Scientist: The target is a bacterial class I SAM-dependent methyltransferase.

Target sequence: MLRDTFDEVAELYDRARPRYPEGLVDDLARAAGLGPGSRVLEIAPGTGQLTVPLAALGCAVTAVELGPSLAAVARHNLRTFPLAEVTVADFEHWPLPAEPFDLVVCATAFHWLDPAMRLPRTARALRPGGLLALVTTHHVKGGTVDFFERVQRCYERWDPATPPDLRQVDEADTATDTRELETSEYFDGVTVRRHARDIAYSVDEYLDVLLTYSGHRALDAASRDGLLADIRDLVETRYGGRLTKRYLHELITATRVS

Starting minibinder: MTEEEILERVEEELASSEPVARFRRRVPGEFELDIRVVPSELEGEPVWMGHVTFLPVDRSKNIYYVVRFVFDEDGEFLDVIDPDGTPLVH

Backbone model:
């Protein structure tokens, strides 16, 4: 299964993927009233990129991760936080603890969960009035815009799925999908906060990020190697070996009813 | 297995995939589908890859999506990559 494939690249994922903006973590902590001893369930922590800042606030974090290799890296990253623990399990079948949580948080992975169970199950995990928080990340127009226009030629050469005229997506054109939460009998008080962030990369760092994406890893080896070589050449010859990419993070929160 | 046989398998999986159907309901607008079937390799293993690119009918839009279906050498379905539709973005 391709979800299981992330275990094979867990160290690359941990090294390459950006950490979440401090402003996002601050907003989450404020919305959930987090402090020392707050009970947090994190679904699909990956290598702990959001887990670590939550644990640093003194939260008692229970993290449920499907992938053993991701979980191993997350445990290492959490080794100094005695109130944080990572369990290798499928959240959909994981027995919920009897004591409810103050916050359930899921970054990037919520859409993978079965829509028939994800809201009722997360609601059952929360105390009444507890918070569900979903974090999504969009790639948006910004950073070294000229590079992202030119790089289209590299993808056209090597990736069969490349449409003509692919460009960066304007922030205004990114849709926030809150319909499931807004129509839910389990949650109300839906709020969205956006955090844009520019990240500077060396070419090596950027190629590592690309290799964390399933679409790039799905290319055959010759095409993937050719694509990465062309991108490296472009960055090195025209952009001094560095580029900047803009990300838009969304924090969606909702309160468990009753 | 021929490309035509794999193309039929791609169309079957596309029609039956609930994650893909959910993606299609979420994303506004009308799309044309471009399906490319290629022999490929996934993690050292030979596969057939069916790339399904969702091209907006309104060409002034610049948001494209791709879903990839993976089959073994014998044409048996193995998996779907990004079934909830990842935007093709730079």
């Amino acid at each position: 299964m391709l979800r299981d494939t992330f275990d094979e690249v867990a160290e690359l994922y941990d090294r390459a993927r950006p950490r979440y903006p401090e402003g996002l973590v601050d907003d989450l902590a404020r919305a959930a009233g987090l402090g020392p001893g707050s009970r947090v369930l994190e679904i699909a922590p990956g290598t702990g990129q959001l887990t670590v800042p939550l644990a640093a606030l003194g939260c008692a974090v229970t993290a449920v991760e499907l992938g053993p290799s991701l979980a191993a890296v997350a445990r290492h990253n959490l080794r100094t936080f005695p109130l944080a623990e990572v369990t290798v399990a499928d959240f959909e079948h994981w027995p919920l603890p009897a004591e409810p949580f103050d916050l359930v948080v899921c970054a990037t992975a919520f859409h993978w969960l079965d829509p028939a169970m994800r809201l009722p199950r997360t609601a059952r995990a929360l105390r009444p009035g507890g918070l569900l928080a979903l974090v999504t990340t969009h790639h948006v127009k910004g950073g070294t815009v000229d590079f992202f226009e030119r790089v289209q030629r590299c993808y056209e050469r090597w990736d069969p799925a490349t449409p003509p005229d692919l460009r960066q997506v304007d922030e205004a054109d990114t849709a926030t999908d809150t319909r499931e939460l807004e129509t839910s009998e389990y949650f109300d008080g839906v709020t969205v906060r956006r955090h844009a962030r520019d990240i500077a990369y060396s070419v090596d760092e950027y190629l590592d990020v690309l290799l964390t994406y399933s679409g790039h890893r799905a290319l055959d080896a010759a095409s993937r190697d050719g694509l990465l070589a062309d991108i490296r050449d472009l960055v090195e010859t025209r952009y001094g070996g560095r580029l900047t990419k803009r990300y838009l993070h969304e924090l969606i929160t909702a309160t468990r009813v009753s | 297995m021929t490309e035509e046989e794999i193309l039929e398998r791609v169309e079957e999986e596309l029609a039956s995939s609930e994650p893909v159907a959910r993606f299609r309901r979420r994303v506004p607008g009308e799309f044309e589908l471009d399906i490319r079937v290629v022999p490929s390799e996934l993690e050292g293993e030979p596969v057939w890859m069916g790339h399904v690119t969702f091209l907006p009918v309104d060409r002034s839009k610049n948001i494209y999506y791709v879903v990839r279906f993976v089959f073994d050498e014998d044409g048996e379905f193995l998996d779907v990559i990004d079934p909830d539709g990842t935007p093709l973005v730079h």

All structures and binding outcomes here are computed predictions, not measurements.

The first candidate changes the binder's serine 40 to arginine and arginine 68 to asparagine. Ser40, in strand 1, grazes the target's Ala218, Leu219 and Asp220, while Arg68, in strand 3, forms a salt bridge with its Asp159. Does the pair improve affinity?

Colleague: No, predicted affinity is far poorer, and no reliable binding pose emerges. Losing the salt bridge is a plausible cause, but neither mutation is isolated.

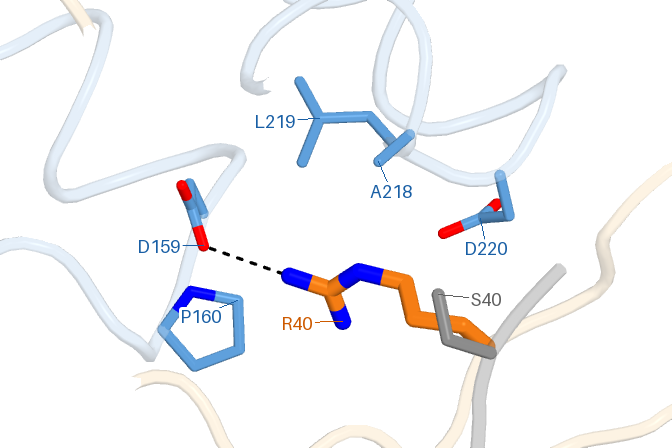
Serine 40 to arginine, with the old side chain gray, the new one orange, and target Asp159, Pro160, Ala218, Leu219 and Asp220 blue. Each close-up shows one of several predicted models, with close polar atoms joined by dashes; the text follows the consensus of the predictions, so the two can differ.

Scientist: Binder loop residue Val27 has no steady target contact. Would valine 27 to phenylalanine be worth keeping?

Colleague: No, predicted binding declines sharply, and the binder's placement becomes uncertain. The contacts don't explain why.

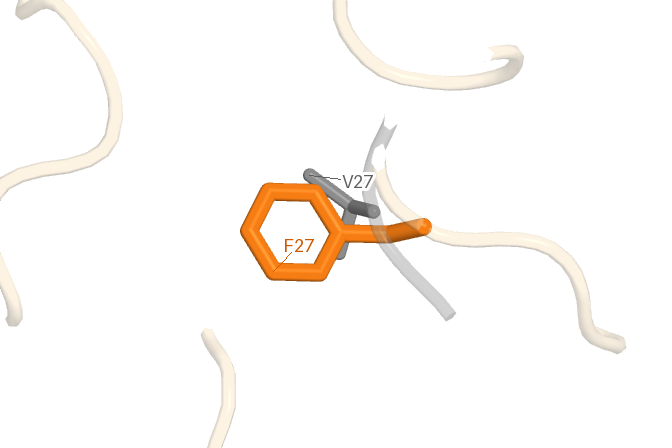
Valine 27 to phenylalanine, overlaid on the earlier pose, with no target residue close enough to draw.

Scientist: Loop residue Pro83 rests against target Trp112. Which way does proline 83 to arginine shift affinity?

Colleague: Steeply downward in the prediction, with no convincing pose. The loop may need proline's rigidity or its compact fit against the aromatic ring.

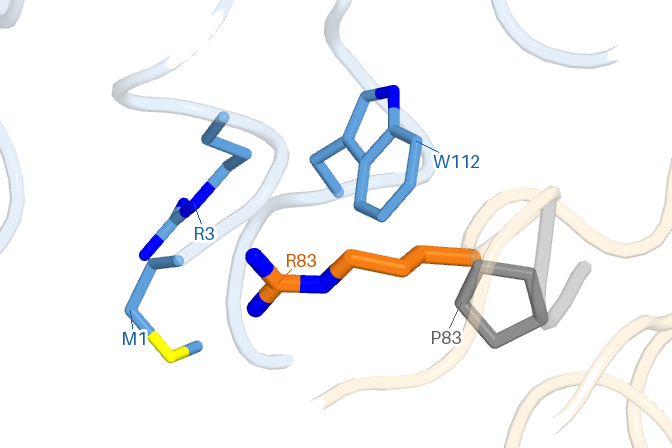
Proline 83 to arginine, overlaid on the earlier pose, with target Met1, Arg3 and Trp112.

Scientist: Tyr64, also in a loop, lies against target Pro163 and Leu166. Is tyrosine 64 to methionine an improvement?

Colleague: No, it's a predicted step backward. Met64 holds no steady contact, and the pose shifts, bringing binder Arg26 to target Trp112, Asp114 and Pro115. A broad ring probably covers the nonpolar Pro163 patch better than a flexible chain.

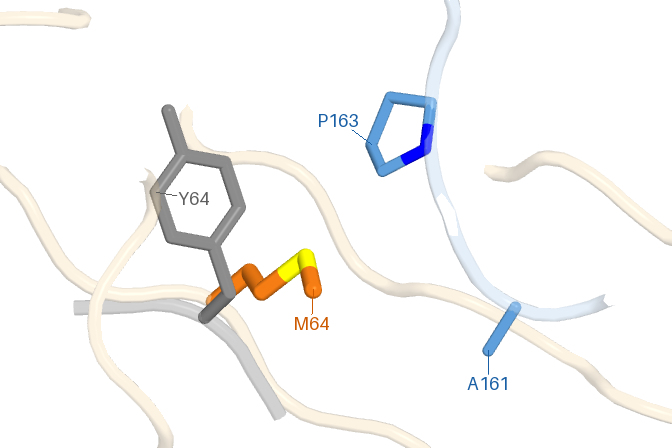
Tyrosine 64 to methionine, with target Ala161 and Pro163.

Scientist: Next come arginine 26 to glutamine, in helix 2, and valine 27 to phenylalanine. Neither old residue steadily touches the target. Is this an upgrade?

Colleague: Yes, it's a predicted upgrade and becomes the working design. Neither new residue makes steady contact, but binder Arg36 and Thr53 now meet target Pro160 and Pro163, and binder Asn62 hydrogen-bonds to the target's Arg167 backbone. Since Phe27 alone fares badly, Gln26 appears to make the difference in this pairing, perhaps indirectly.

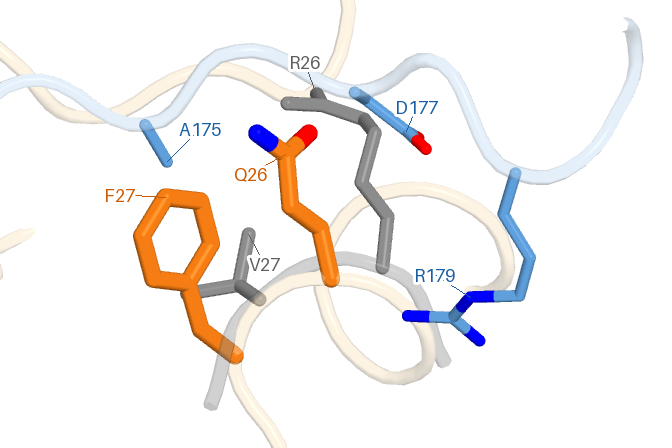
Arginine 26 to glutamine and valine 27 to phenylalanine, with target Ala175, Asp177 and Arg179.

Scientist: Loop residue Glu43 now sits near the like charge of target Glu8. Good or bad for binding: glutamate 43 to lysine?

Colleague: Very bad, as modelled. Lys43 finds no steady partner. Binder His90 gains a backbone hydrogen bond to target Tyr206, but binder Ile81 leaves target Leu2, a loss that may outweigh any relief from repulsion.

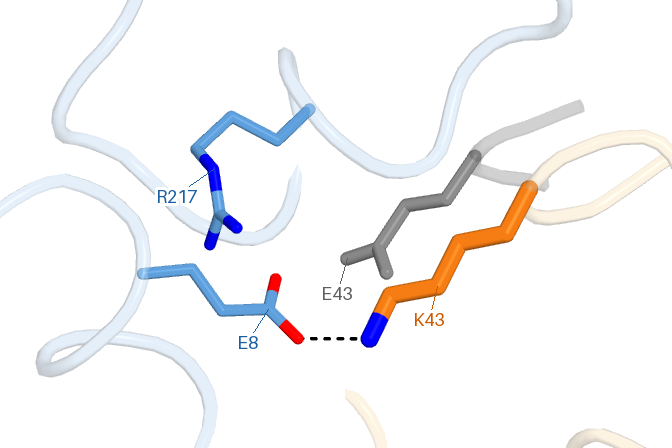
Glutamate 43 to lysine, with target Glu8 and Arg217.

Scientist: The binder's terminal His90 touches target Val151, Tyr155 and Leu166, and hydrogen-bonds to Gln152 and, through its own backbone, Lys245. Does histidine 90 to phenylalanine give better affinity than the working design has?

Colleague: No, much poorer predicted affinity. Phe90 adds packing with target Phe148 but loses the Gln152 bond, and the shifted pose separates binder Arg36 and Asp84 from target Pro160 and Trp112. This site probably rewards a polar group.

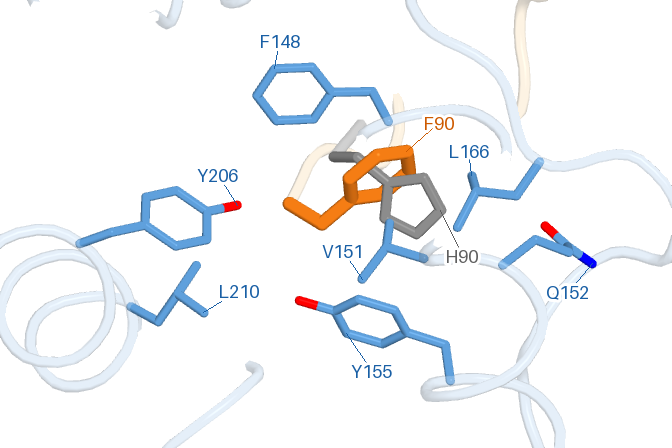
Histidine 90 to phenylalanine, with target Phe148, Val151, Gln152, Tyr155 and Leu166.

Scientist: Asp79, in strand 4, brushes target Met1 and Leu2, and loop residue Leu88 sits on target Pro163 and Leu166. Are aspartate 79 to isoleucine and leucine 88 to isoleucine worth keeping?

Colleague: No, modelled binding declines. Ile79 has no lasting contact, and Ile88 keeps both partners, so the contacts offer little explanation.

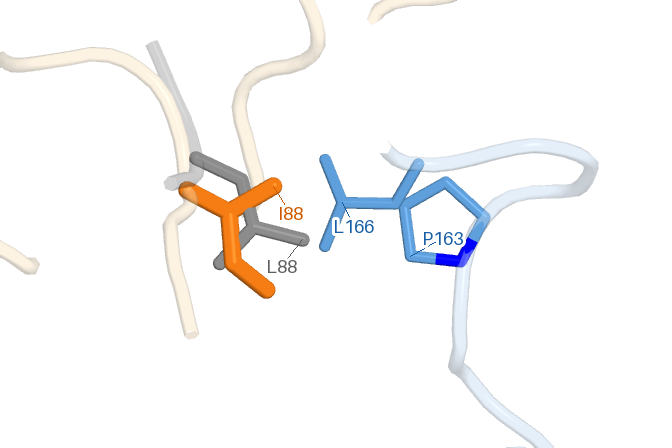
Leucine 88 to isoleucine, with target Pro163 and Leu166.

Scientist: Ile81, in strand 4, nestles against target Leu2, Ser214 and Ala218. Which way does isoleucine 81 to methionine move affinity?

Colleague: Downward; affinity is expected to drop a long way, and no dependable pose remains. The stiffer, branched isoleucine may support this particular arrangement better.

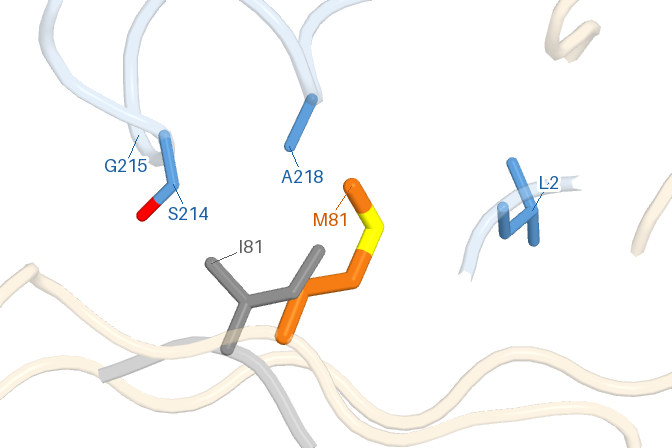
Isoleucine 81 to methionine, with target Leu2, Ser214, Gly215 and Ala218.

Scientist: Arg36, in strand 1, contacts target Pro160, and Leu55, in strand 2, contacts target Pro163. Is arginine 36 to alanine with leucine 55 to tyrosine an improvement?

Colleague: No, it's a large predicted step backward. The pose shifts, with Ala36 still on Pro160 but Tyr55 only skimming Pro163. Tyrosine may fit poorly there, though either mutation could be responsible.

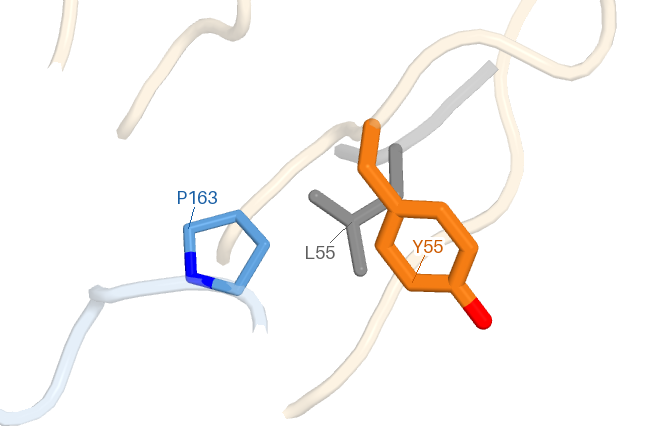
Leucine 55 to tyrosine, with target Pro163.

Scientist: Arg22, in helix 2, leans on target His111. Thr53, in strand 2, hydrogen-bonds to the target's Ala161 backbone and touches its Pro163. Is arginine 22 to serine plus threonine 53 to tyrosine an upgrade?

Colleague: No, it's a major predicted downgrade, without a trustworthy pose. Tyrosine is probably too long to reproduce threonine's hydrogen bond, but losing Arg22 may matter too.

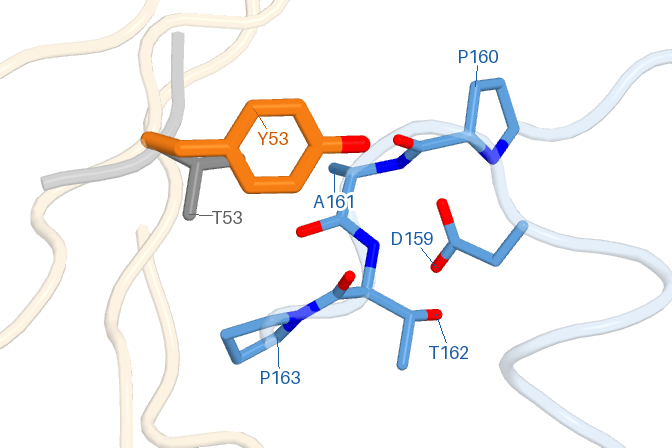
Threonine 53 to tyrosine, overlaid on the earlier pose, with target Asp159 through Pro163.

Scientist: Ile81 covers target Leu2, Ser214 and Ala218, and Leu88 covers target Pro163 and Leu166. Good or bad: isoleucine 81 to leucine with leucine 88 to glutamate?

Colleague: Very bad for predicted binding. The binder shifts, Leu81 holds no steady contact, and Glu88 instead hydrogen-bonds to the target's Gly215 backbone. Giving up packing at both patches probably costs more than new hydrogen bonds repay.

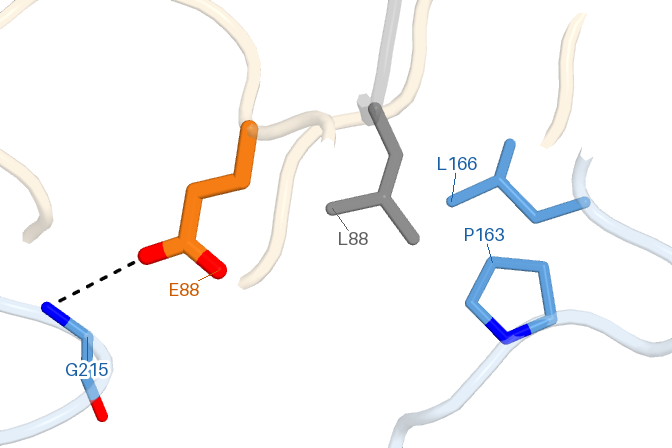
Leucine 88 to glutamate, with target Pro163, Leu166 and Gly215.

Scientist: Loop residue Arg59 grazes target Asp165 and Arg167, while Arg68 pairs with target Asp159. Do arginine 59 to histidine and arginine 68 to histidine improve affinity?

Colleague: No, computed affinity is far poorer. The binder docks differently, with His59 on target Pro163 and His68 hydrogen-bonded to target Ser214. Shorter and mostly neutral, histidine likely cannot sustain the salt bridge, though that change isn't isolated.

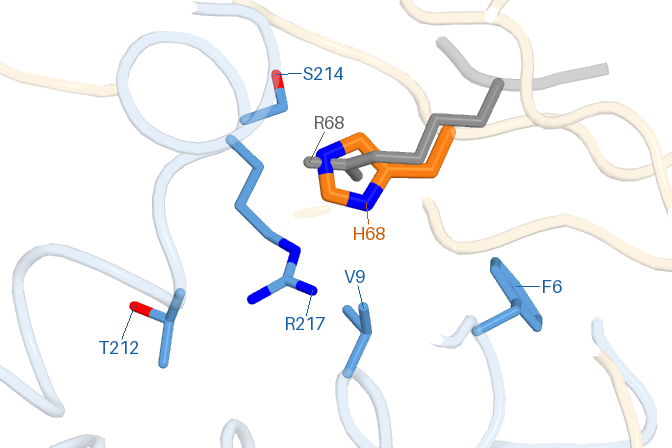
Arginine 68 to histidine, with target Phe6, Val9, Thr212, Ser214 and Arg217.

Scientist: Take isoleucine 81 to arginine with histidine 90 to glutamine. Ile81 meets target Leu2, Ser214 and Ala218, and His90 meets target Val151, Gln152, Tyr155, Leu166 and Lys245. Is the pair worth keeping?

Colleague: Yes, predicted binding improves, making this the working design. In a shifted pose, Arg81 just reaches target Ala218, while Gln90 lies against target Tyr155 and His216, its backbone hydrogen-bonding to Tyr206. Binder Phe27 gains target His111 and Trp112, and binder Glu43 leaves target Glu8. The benefit may come from this overall resettling, so neither mutation gets individual credit.

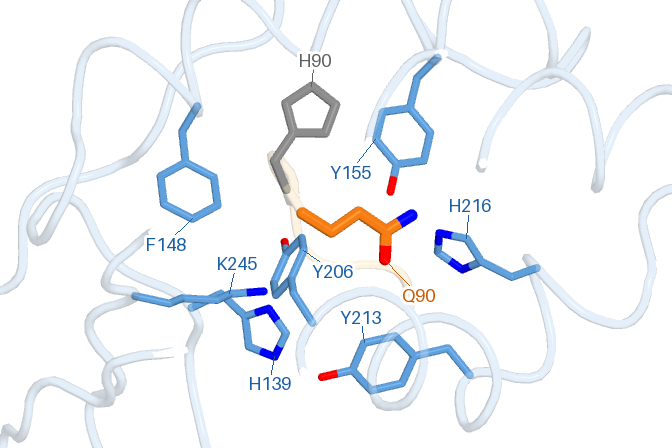
Histidine 90 to glutamine, with target Tyr155, Tyr206, His216 and Lys245.

Scientist: Asp82, in strand 4, now lacks a steady target contact. Where does aspartate 82 to glutamate send affinity?

Colleague: Sharply downward, by prediction. Glu82 hardly reaches target Ser214. Despite new hydrogen bonds elsewhere, binder Ser60 loses its backbone pairing with target Ala175, and binder Val89 leaves target Gln152. The longer side chain may disturb the fit indirectly.

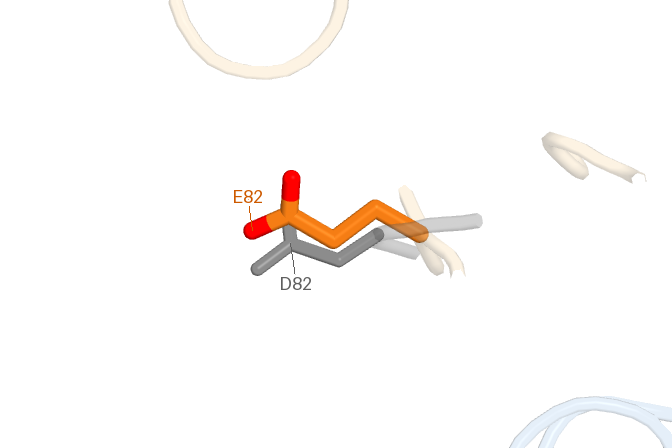
Aspartate 82 to glutamate, with no target residue close enough to draw.

Scientist: Loop residue Gly85 lightly brushes target Trp112. Is glycine 85 to isoleucine an improvement?

Colleague: Yes, a predicted improvement, and it is kept. Ile85 settles against target His111 and binder Leu88 regains target Leu166, although binder Phe27 leaves Trp112. Isoleucine probably supplies nonpolar surface where glycine offers no side chain.

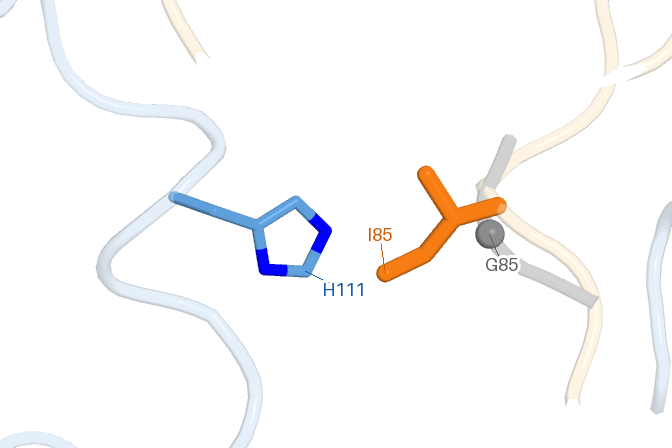
Glycine 85 to isoleucine, with target His111.

Scientist: Which design is best overall?

Colleague: The one carrying Gln26, Phe27, Arg81, Ile85 and Gln90. It is predicted to bind far better than the start, with a confidently modelled interface.

Its sequence: MTEEEILERVEEELASSEPVARFRRQFPGEFELDIRVVPSELEGEPVWMGHVTFLPVDRSKNIYYVVRFVFDEDGEFLDVRDPDITPLVQ

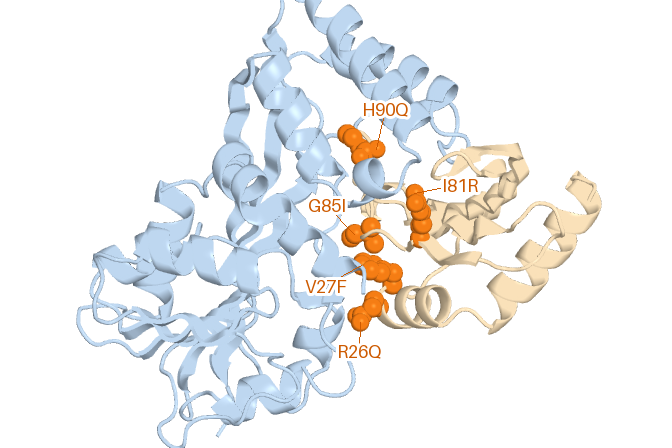
The whole final complex, with the target pale blue, the binder pale orange and side chains that differ from the start as orange spheres.

Scientist: So what does this target want from a binder?

Colleague: The predictions favor close coverage of the target's loop from Asp159 to Leu166. Binder Arg68 supplies a positive charge for Asp159, and Thr53 a small hydrogen-bonding side chain for the Ala161 backbone. Binder Arg36, Val38, His51, Leu55, Tyr64, Val66 and Leu88 pack around that loop's nonpolar residues.

Around target His111 and Trp112, they favor mixed chemistry: nonpolar bulk from binder Phe27 and Ile85, and hydrogen bonds from Gln26 and Asp84. At the binder's tail, nonpolar Val89 meets target Phe148 and Leu166, while polar Gln90 hydrogen-bonds to target His216. Binder Arg81, favored together with Gln90, bonds to the target's Ala218 backbone.

They argue against methionine at binder position 64 or 81, phenylalanine at 90, arginine at 83, lysine at 43 and glutamate at 82. Replacing Arg68 or Thr53, or putting a negative charge at 88, also looks unfavorable, though that evidence comes only from paired mutations.